The target is the DUF427 domain-containing protein from Bacteria, whose sequence here may be one domain of a longer chain: MRATFNGQTLAESDATVVVEGNHYFPPESVDWELLEATDTHTTCPWKGVASYWSVADAGPEAKDVAWAYPDPKDAAKEITNHVAFWRGVVVEP

The binder is a nanobody, and its starting sequence is: QVQLVESGGGSVQAGGSLRLSCAASGYTSRINILGWFRQAPGKEREGVAALNTRDGSTYYADSVKGRFTVSLDNAKNTVYLQMNSLKPEDTALYYCAAKLAAYFSGLKAESFIYWGQGTQVTVSA

Here is the predicted structure of the unmutated complex.
């Protein structure tokens, strides 16, 4: 699996975990230099609190396009710190 | 990616002080939380203190509050742990750790992605 934004690879792994139709990339497969953490957080009843990242210096379409659960609830512990992507990020084999 | 190197550990008598340093290298501008953890022999690793690199806010375990101070030198990418009024129960291997998320959910080791090798602190009665 590969996650790209405007042709730039944000993450690539053959070890993604699929949860609710989303590919969760291992934290070591993510190019964290390209991501900037935001203050956005959301709460999932069974996964816990999601933290968000934008693609750095890439404008409003790049805001909050990545999320992860750094301290998930027990039911989601297998995706601890794994990163998922949406909106303008393309996720494909 | 990110490397963390602790220093400043050693032996001291109870009531004494030590300052630990953690030098960060790599893409350090993406680090949002820097934390100190410790592990005594036969015990689980526990959170000691943390600092938010964006707003400077700090967090302390109850057992060290008022005695330990965490601080950051942005120019050197170095976080410090000033440990005052040390007790024998503070004896442990002290680890520096980094979290890339901006949201602080507590001093839980599993939330931190990058870890140093640790520096030993020994406090004799």
């Amino acid at each position: 699996m590969r996650a790209t934004f405007n042709g730039q690879t944000l993450a690539e792994s053959d070890a993604t975990v699929v949860v609710e139709g989303n590919h969760y990339f291992p934290p070591e497969s993510v190019d964290w230099e390209l991501l900037e953490a935001t203050d956005t957080h959301t709460t999932c009843p069974w996964k816990g609190v999601a933290s968000y990242w934008s693609v750095a210096d890439a404008g409003p379409e790049a805001k909050d396009v990545a999320w992860a659960y750094p301290d998930p609830k027990d039911a989601a512990k297998e995706i601890t710190n794994h990163v998922a992507f949406w909106r303008g990020v393309v996720v494909e084999p | 990616q990110v490397q963390l190197v602790e220093s400043g550990g050693g032996s001291v008598q109870a009531g004494g002080s030590l300052r630990l340093s953690c030098a960060a290298s790599g893409y350090t501008s993406r680090i949002n939380i820097l934390g100190w953890f410790r592990q005594a022999p036969g015990k689980e690793r526990e959170g000691v203190a943390a600092l938010n690199t964006r707003d400077g806010s700090t967090y302390y375990a109850d057992s060290v509050k008022g005695r330990f101070t965490v601080s950051l030198d942005n120019a050197k990418n170095t976080v410090y742990l000033q440990m005052n009024s040390l007790k024998p129960e503070d004896t442990a291997l002290y680890y520096c750790a980094a979290k890339l998320a901006a949201y602080f959910s507590g001093l839980k080791a599993e939330s931190f992605i990058y870890w140093g090798q640790g520096t030993q602190v020994t406090v004799s009665a």

Both the structures and the effect of each sequence change were inferred from a structure prediction model's judgement of the interface; nothing was measured.

The first variant carried the change S105K, and it ranked worse than the parent sequence, which therefore stayed as it was. Residue 105 (numbering is sequential along each chain) lies in the nanobody's CDR3, where the serine only grazed D71, an acidic loop residue of the target. A lysine might be expected to welcome a nearby acid, but the model could not place this variant with confidence, so the contacts don't explain the result.

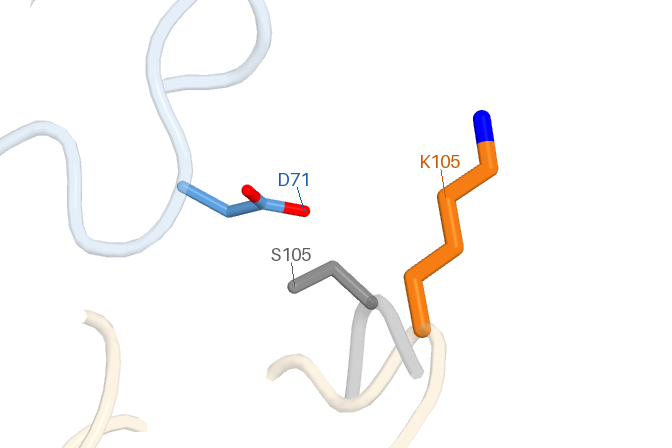
Close-up of S105K, with the old side chain in gray, the new one in orange and the target's D71 in blue. Here and below, any dashes link polar atoms that lie close in one sampled model; the description keeps to bonds found in a majority of the models.

The next variant, also in CDR3, was S111R, and the modelled interaction became much weaker, so the change was dropped. In the parent sequence, the side chain of S111 hydrogen-bonded to the backbone of the target's P70 and also lay against that proline. The arginine had no reliable placement. Its length and charge probably suit this spot poorly, since a small polar side chain was already in close contact there.

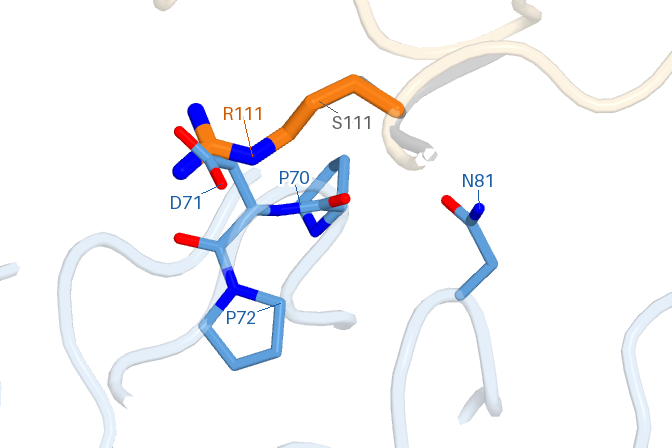
Close-up of S111R, laid onto the earlier design's pose, with the target's P70, D71, P72 and N81.

L100W followed, and this variant was expected to be a much weaker binder than the unchanged parent sequence. L100 sits in CDR3 and rested on W32, a helix residue of the target. Tryptophan is also hydrophobic, and aromatic besides, but it is far bulkier than leucine. The prediction gave no dependable position for it, and a lack of room is a plausible reason.

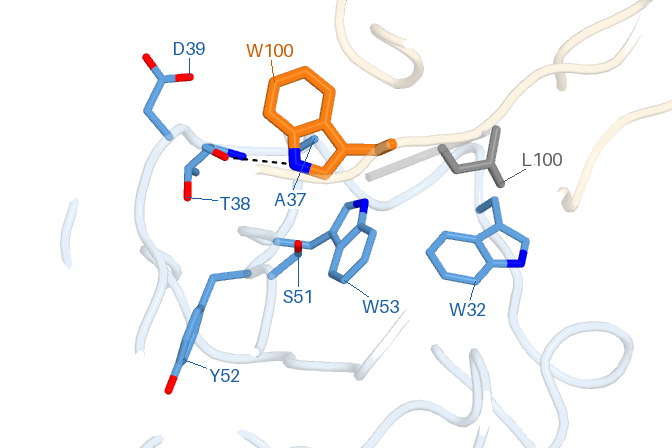
Close-up of L100W, with the target's W32, A37, T38, D39, S51, Y52 and W53.

Another variant combined three changes, Y27F and R30L in CDR1 with S105D in CDR3. Predicted affinity was far lower, and the parent sequence was kept. Y27 had packed against the target's E33, while R30 touched E33 and its side chain hydrogen-bonded to the backbone of E33 and L35. S105D put an acid near the acidic D71, where like charges may repel. With all three made together and the pose uncertain, the loss can't be assigned to any one of them.

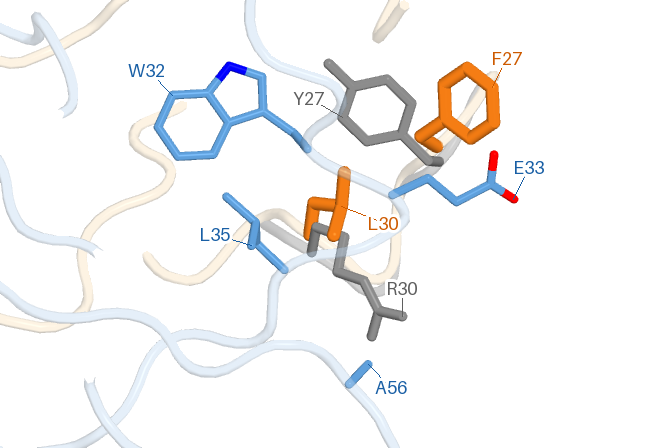
Close-up of R30L and Y27F, laid onto the earlier design's pose, with the target's W32, E33, L35 and A56.

I113F came next, at the far end of CDR3, and it ranked worse than the parent sequence, which remained in place. I113 had packed on N81, a loop residue of the target. Phenylalanine keeps the hydrophobic character but adds a larger, flat ring. No trustworthy pose emerged, so the most that can be suggested is that the ring fits less well than the isoleucine.

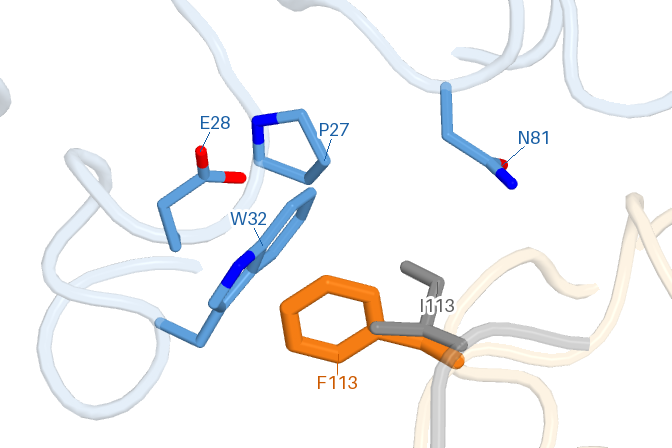
Close-up of I113F, with the target's P27, E28, W32 and N81.

Y27R, R30G and A102S were then made together, and the modelled interaction got much weaker, leaving the parent sequence unchanged. The first two again altered the CDR1 residues beside E33. A102, in CDR3, had made only marginal contact with the target's A37, T38 and D39. The glycine removed the whole side chain of R30, and with it that residue's hydrogen bonds, which may have hurt. The binding mode was too uncertain to separate the three effects.

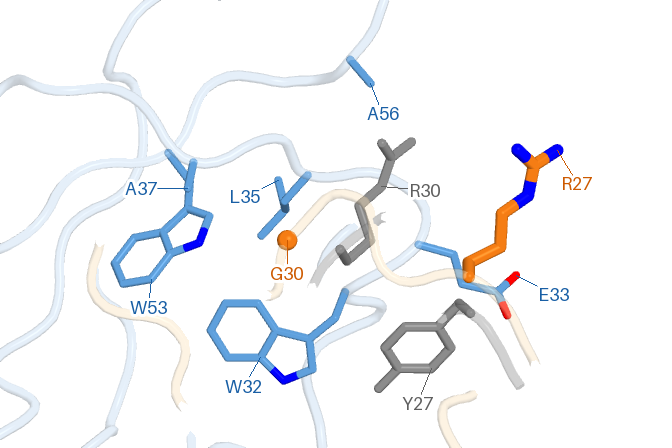
Close-up of R30G and Y27R, with the target's W32, E33, L35, A37, W53 and A56.

A further variant joined R54K in CDR2 to K99L and K108I in CDR3. It ranked better, and all three changes were carried forward into a new parent sequence. R54 had formed a salt bridge with the target's D39, K99 had packed on P70, and K108 had both packed on D71 and paired with its charge. Afterwards, K54 and L99 held no steady contact, while I108 still packed on D71. The backbone of S111 gained a hydrogen bond to N81, which may have helped offset the lost salt bridges, though the changes can't be credited separately.

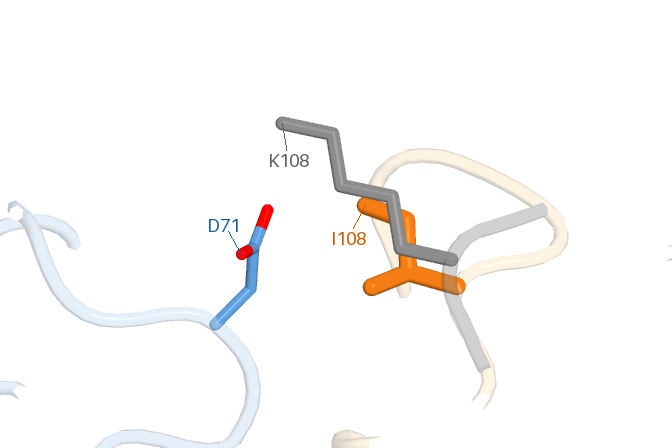
Close-up of K108I, with the target's D71.

On this new parent sequence, the CDR3 change Y103R was expected to give a much weaker binder, and it was not kept. Y103 had packed on H41, a strand residue of the target. Arginine is long and charged and has no aromatic ring. Its modelled position was unreliable, but losing the tyrosine's ring is a reasonable explanation.

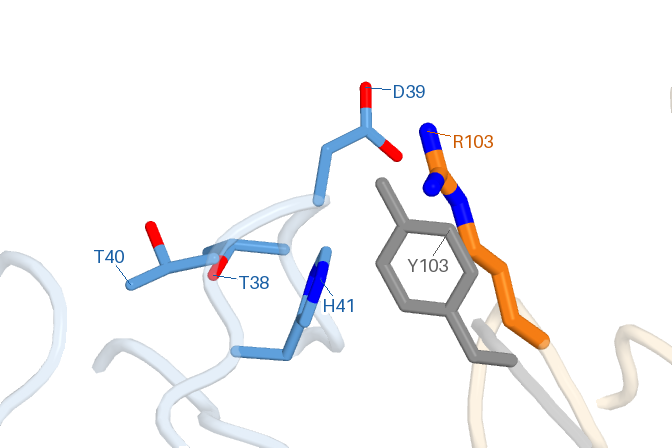
Close-up of Y103R, laid onto the earlier design's pose, with the target's T38, D39, T40 and H41.

S111T brought a milder substitution to position 111, and predicted affinity was lower than for the parent sequence, which stood. Here the contacts could be read. T111 packed on P70 and D71 and kept its backbone hydrogen bond to N81, but the side chain's hydrogen bond to the backbone of P70 was gone. Y103 also lost its packing on H41, and I108 its packing on D71. Threonine has serine's hydroxyl plus a methyl group, and that small extra bulk may have been enough to disturb the fit.

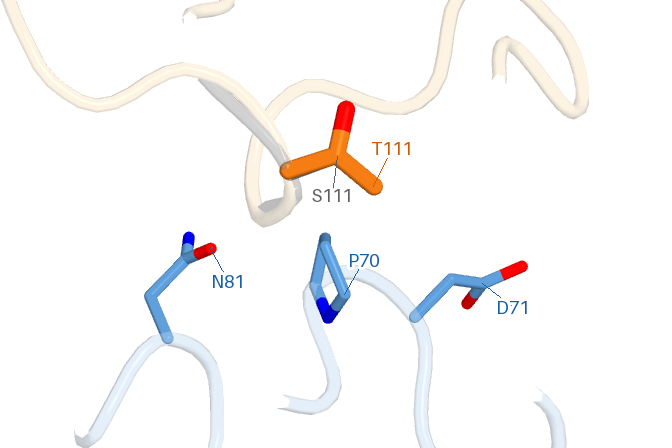
Close-up of S111T, with the target's P70, D71 and N81.

E110D, next door in CDR3, ranked better and became part of the parent sequence. The backbone of residue 110 hydrogen-bonded to the target's N81 both before and after. Aspartate carries the same negative charge as glutamate on a shorter side chain. The listed contacts are the same, so they don't account for the gain.

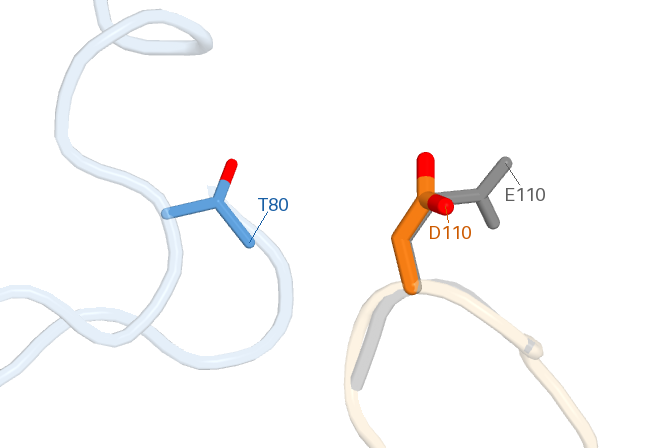
Close-up of E110D, with the target's T80.

With R30F, attention returned to CDR1, and the modelled interaction got weaker, so R30 was retained. The arginine's hydrogen bonds to the backbone of E33 and L35 disappeared. F30 packed on W32 and E33 instead, and I113 gained a contact with P27, while Y27 came away from W32. It seems that the new hydrophobic contacts did not make up for what was lost.

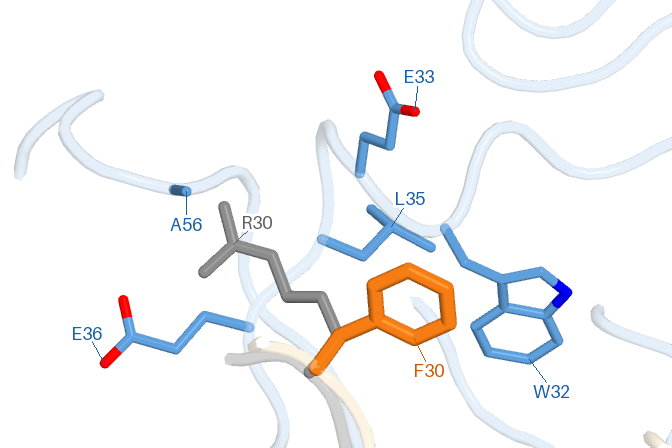
Close-up of R30F, with the target's W32, E33, L35, E36 and A56.

S111T was then tested again, this time beside D110, and the variant ranked far worse than its parent sequence, which was left alone. The pattern was familiar: T111 packed on P70 and D71 and kept the backbone hydrogen bond to N81, but its side chain no longer bonded to the backbone of P70, and I108 lost its packing on D71. The missing hydrogen bond is again the likeliest reason.

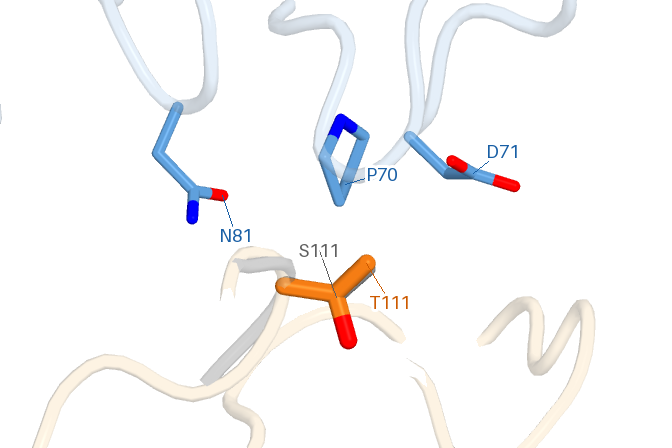
Close-up of S111T in the later parent sequence, with the target's P70, D71 and N81.

The CDR3 change A101L was expected to make a much weaker binder, and the alanine stayed. A101 had packed on W53, a strand residue of the target. Leucine is just as nonpolar but considerably larger. The model did not settle on a position for it, which would be consistent with a tight space beside W53.

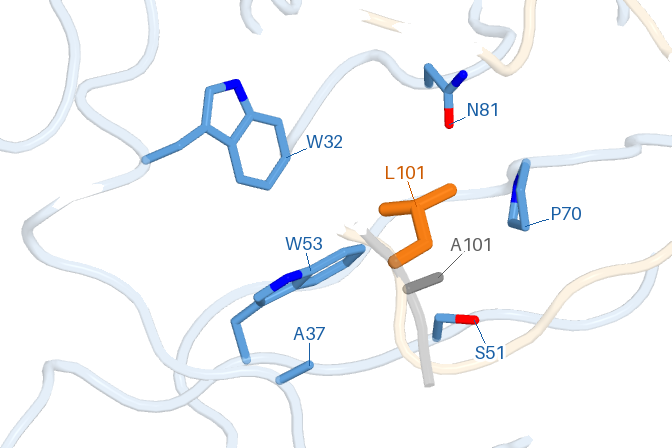
Close-up of A101L, with the target's W32, A37, S51, W53, P70 and N81.

L100I exchanged one hydrophobic residue for another of equal size, yet predicted affinity was far lower, and L100 was kept. I100 still packed on W32, just as the leucine had, so the contacts don't explain the drop. The two side chains differ only in where they branch, which suggests that shape matters here.

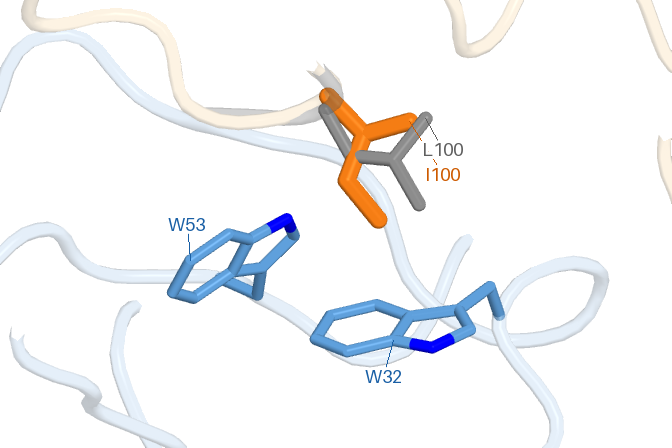
Close-up of L100I, with the target's W32 and W53.

S111G stripped position 111 of its side chain, and the variant ranked far worse, so it went no further. G111 kept only a backbone-to-backbone hydrogen bond with P70, losing both the packing on that residue and the hydrogen bond to N81. D110 gained a salt bridge with the target's K77, but this evidently did not compensate for the losses.

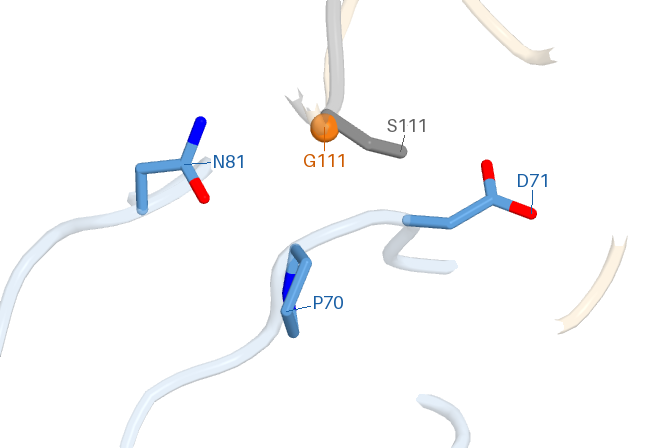
Close-up of S111G, with the target's P70, D71 and N81.

S111K made the modelled interaction much weaker, and the parent sequence again held. Lysine, like the arginine tried earlier, is long and positively charged, and it too lacked a confident placement. A long side chain probably can't stand in for the serine's close contact with P70.

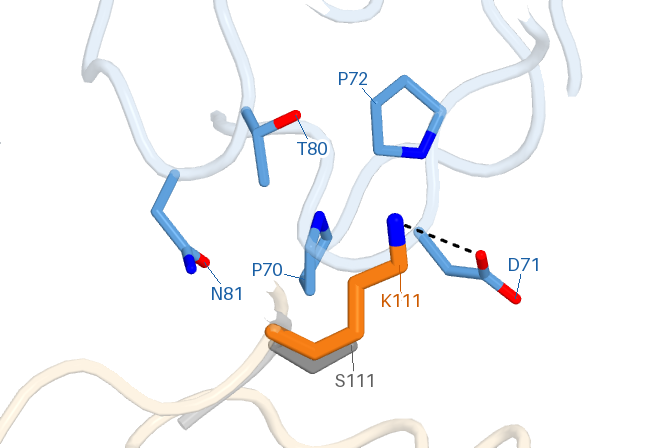
Close-up of S111K, with the target's P70, D71, P72, T80 and N81.

N32Y, S111I and I113T were introduced together, one change in CDR1 and two in CDR3, and the variant was expected to be a much weaker binder than the parent sequence, which was retained. N32 had only brushed A37, S111 had its contacts with P70 and N81, and I113 had packed on W32 and N81. Isoleucine can't form a side-chain hydrogen bond, so S111I may have contributed, but the uncertain pose leaves the shares of the three unresolved.

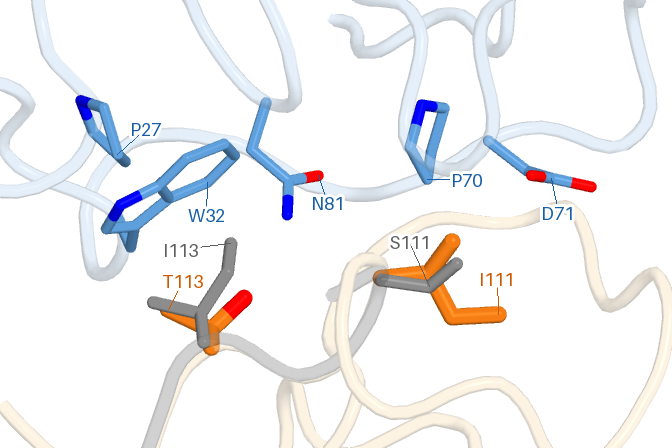
Close-up of S111I and I113T, laid onto the earlier design's pose, with the target's P27, W32, P70, D71 and N81.

R30V came last, and it ranked better than the parent sequence, so the change was adopted. V30 gave up the arginine's hydrogen bonds to the backbone of E33 and L35 and its packing on E33, and packed on W32 instead. As with R30F, Y27 lost its contact with W32. The contacts alone don't show why valine did better than phenylalanine, but its smaller size is a plausible reason.

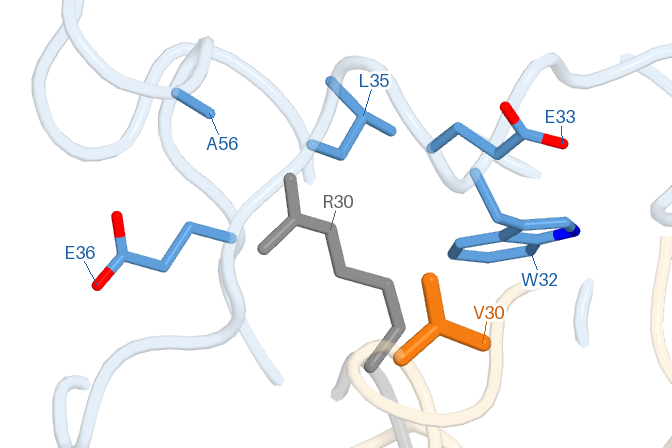
Close-up of R30V, with the target's W32, E33, L35, E36 and A56.

This last variant was the best of the run, predicted to bind far more strongly than the starting design. It carries R30V, R54K, K99L, K108I and E110D: QVQLVESGGGSVQAGGSLRLSCAASGYTSVINILGWFRQAPGKEREGVAALNTKDGSTYYADSVKGRFTVSLDNAKNTVYLQMNSLKPEDTALYYCAALLAAYFSGLIADSFIYWGQGTQVTVSA

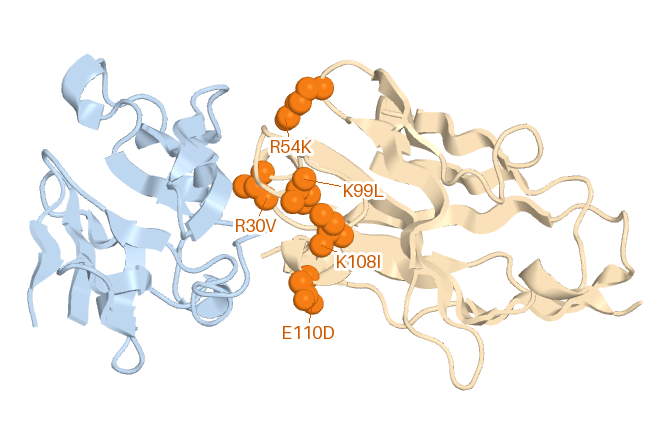
The whole final complex, with the target in pale blue, the binder in pale orange and the side chains that differ from the start as orange spheres.

For this target, the predictions favor a binder that works mainly through CDR3, with support from CDR1. Position 111 gives the most consistent lesson. It needs serine, small and able to hydrogen-bond through its side chain to the backbone of P70, while its own backbone bonds to N81. Threonine, glycine, lysine and arginine all ranked worse there, and isoleucine did so in company with other changes.

The hydrophobic contacts call for a close match in shape. Leucine is favored at 100, against W32, over both tryptophan and isoleucine. Alanine is favored at 101, beside W53, over the larger leucine. Isoleucine at 113, near W32 and N81, did better than phenylalanine. At 103, the aromatic tyrosine against H41 and V49 is preferred to arginine.

At position 30, a compact hydrophobic residue that reaches W32 looks best. Valine improved on arginine and phenylalanine did not, while leucine and glycine were tried only alongside other changes. Y27 packs on E33 and is worth keeping, though its replacements were never tested alone.

Charge deserves caution. The salt bridges to D39 and D71 were given up in a variant that ranked better, so they don't appear essential, although three changes were made at once. Isoleucine at 108 can pack on D71 without a charge. Serine at 105, which hydrogen-bonds to D71 in the final model, is favored over lysine. At 110, aspartate is preferred to glutamate, for reasons the contacts don't reveal. Above all, the predictions advise against long charged side chains at 111 and extra bulk at 100 or 101.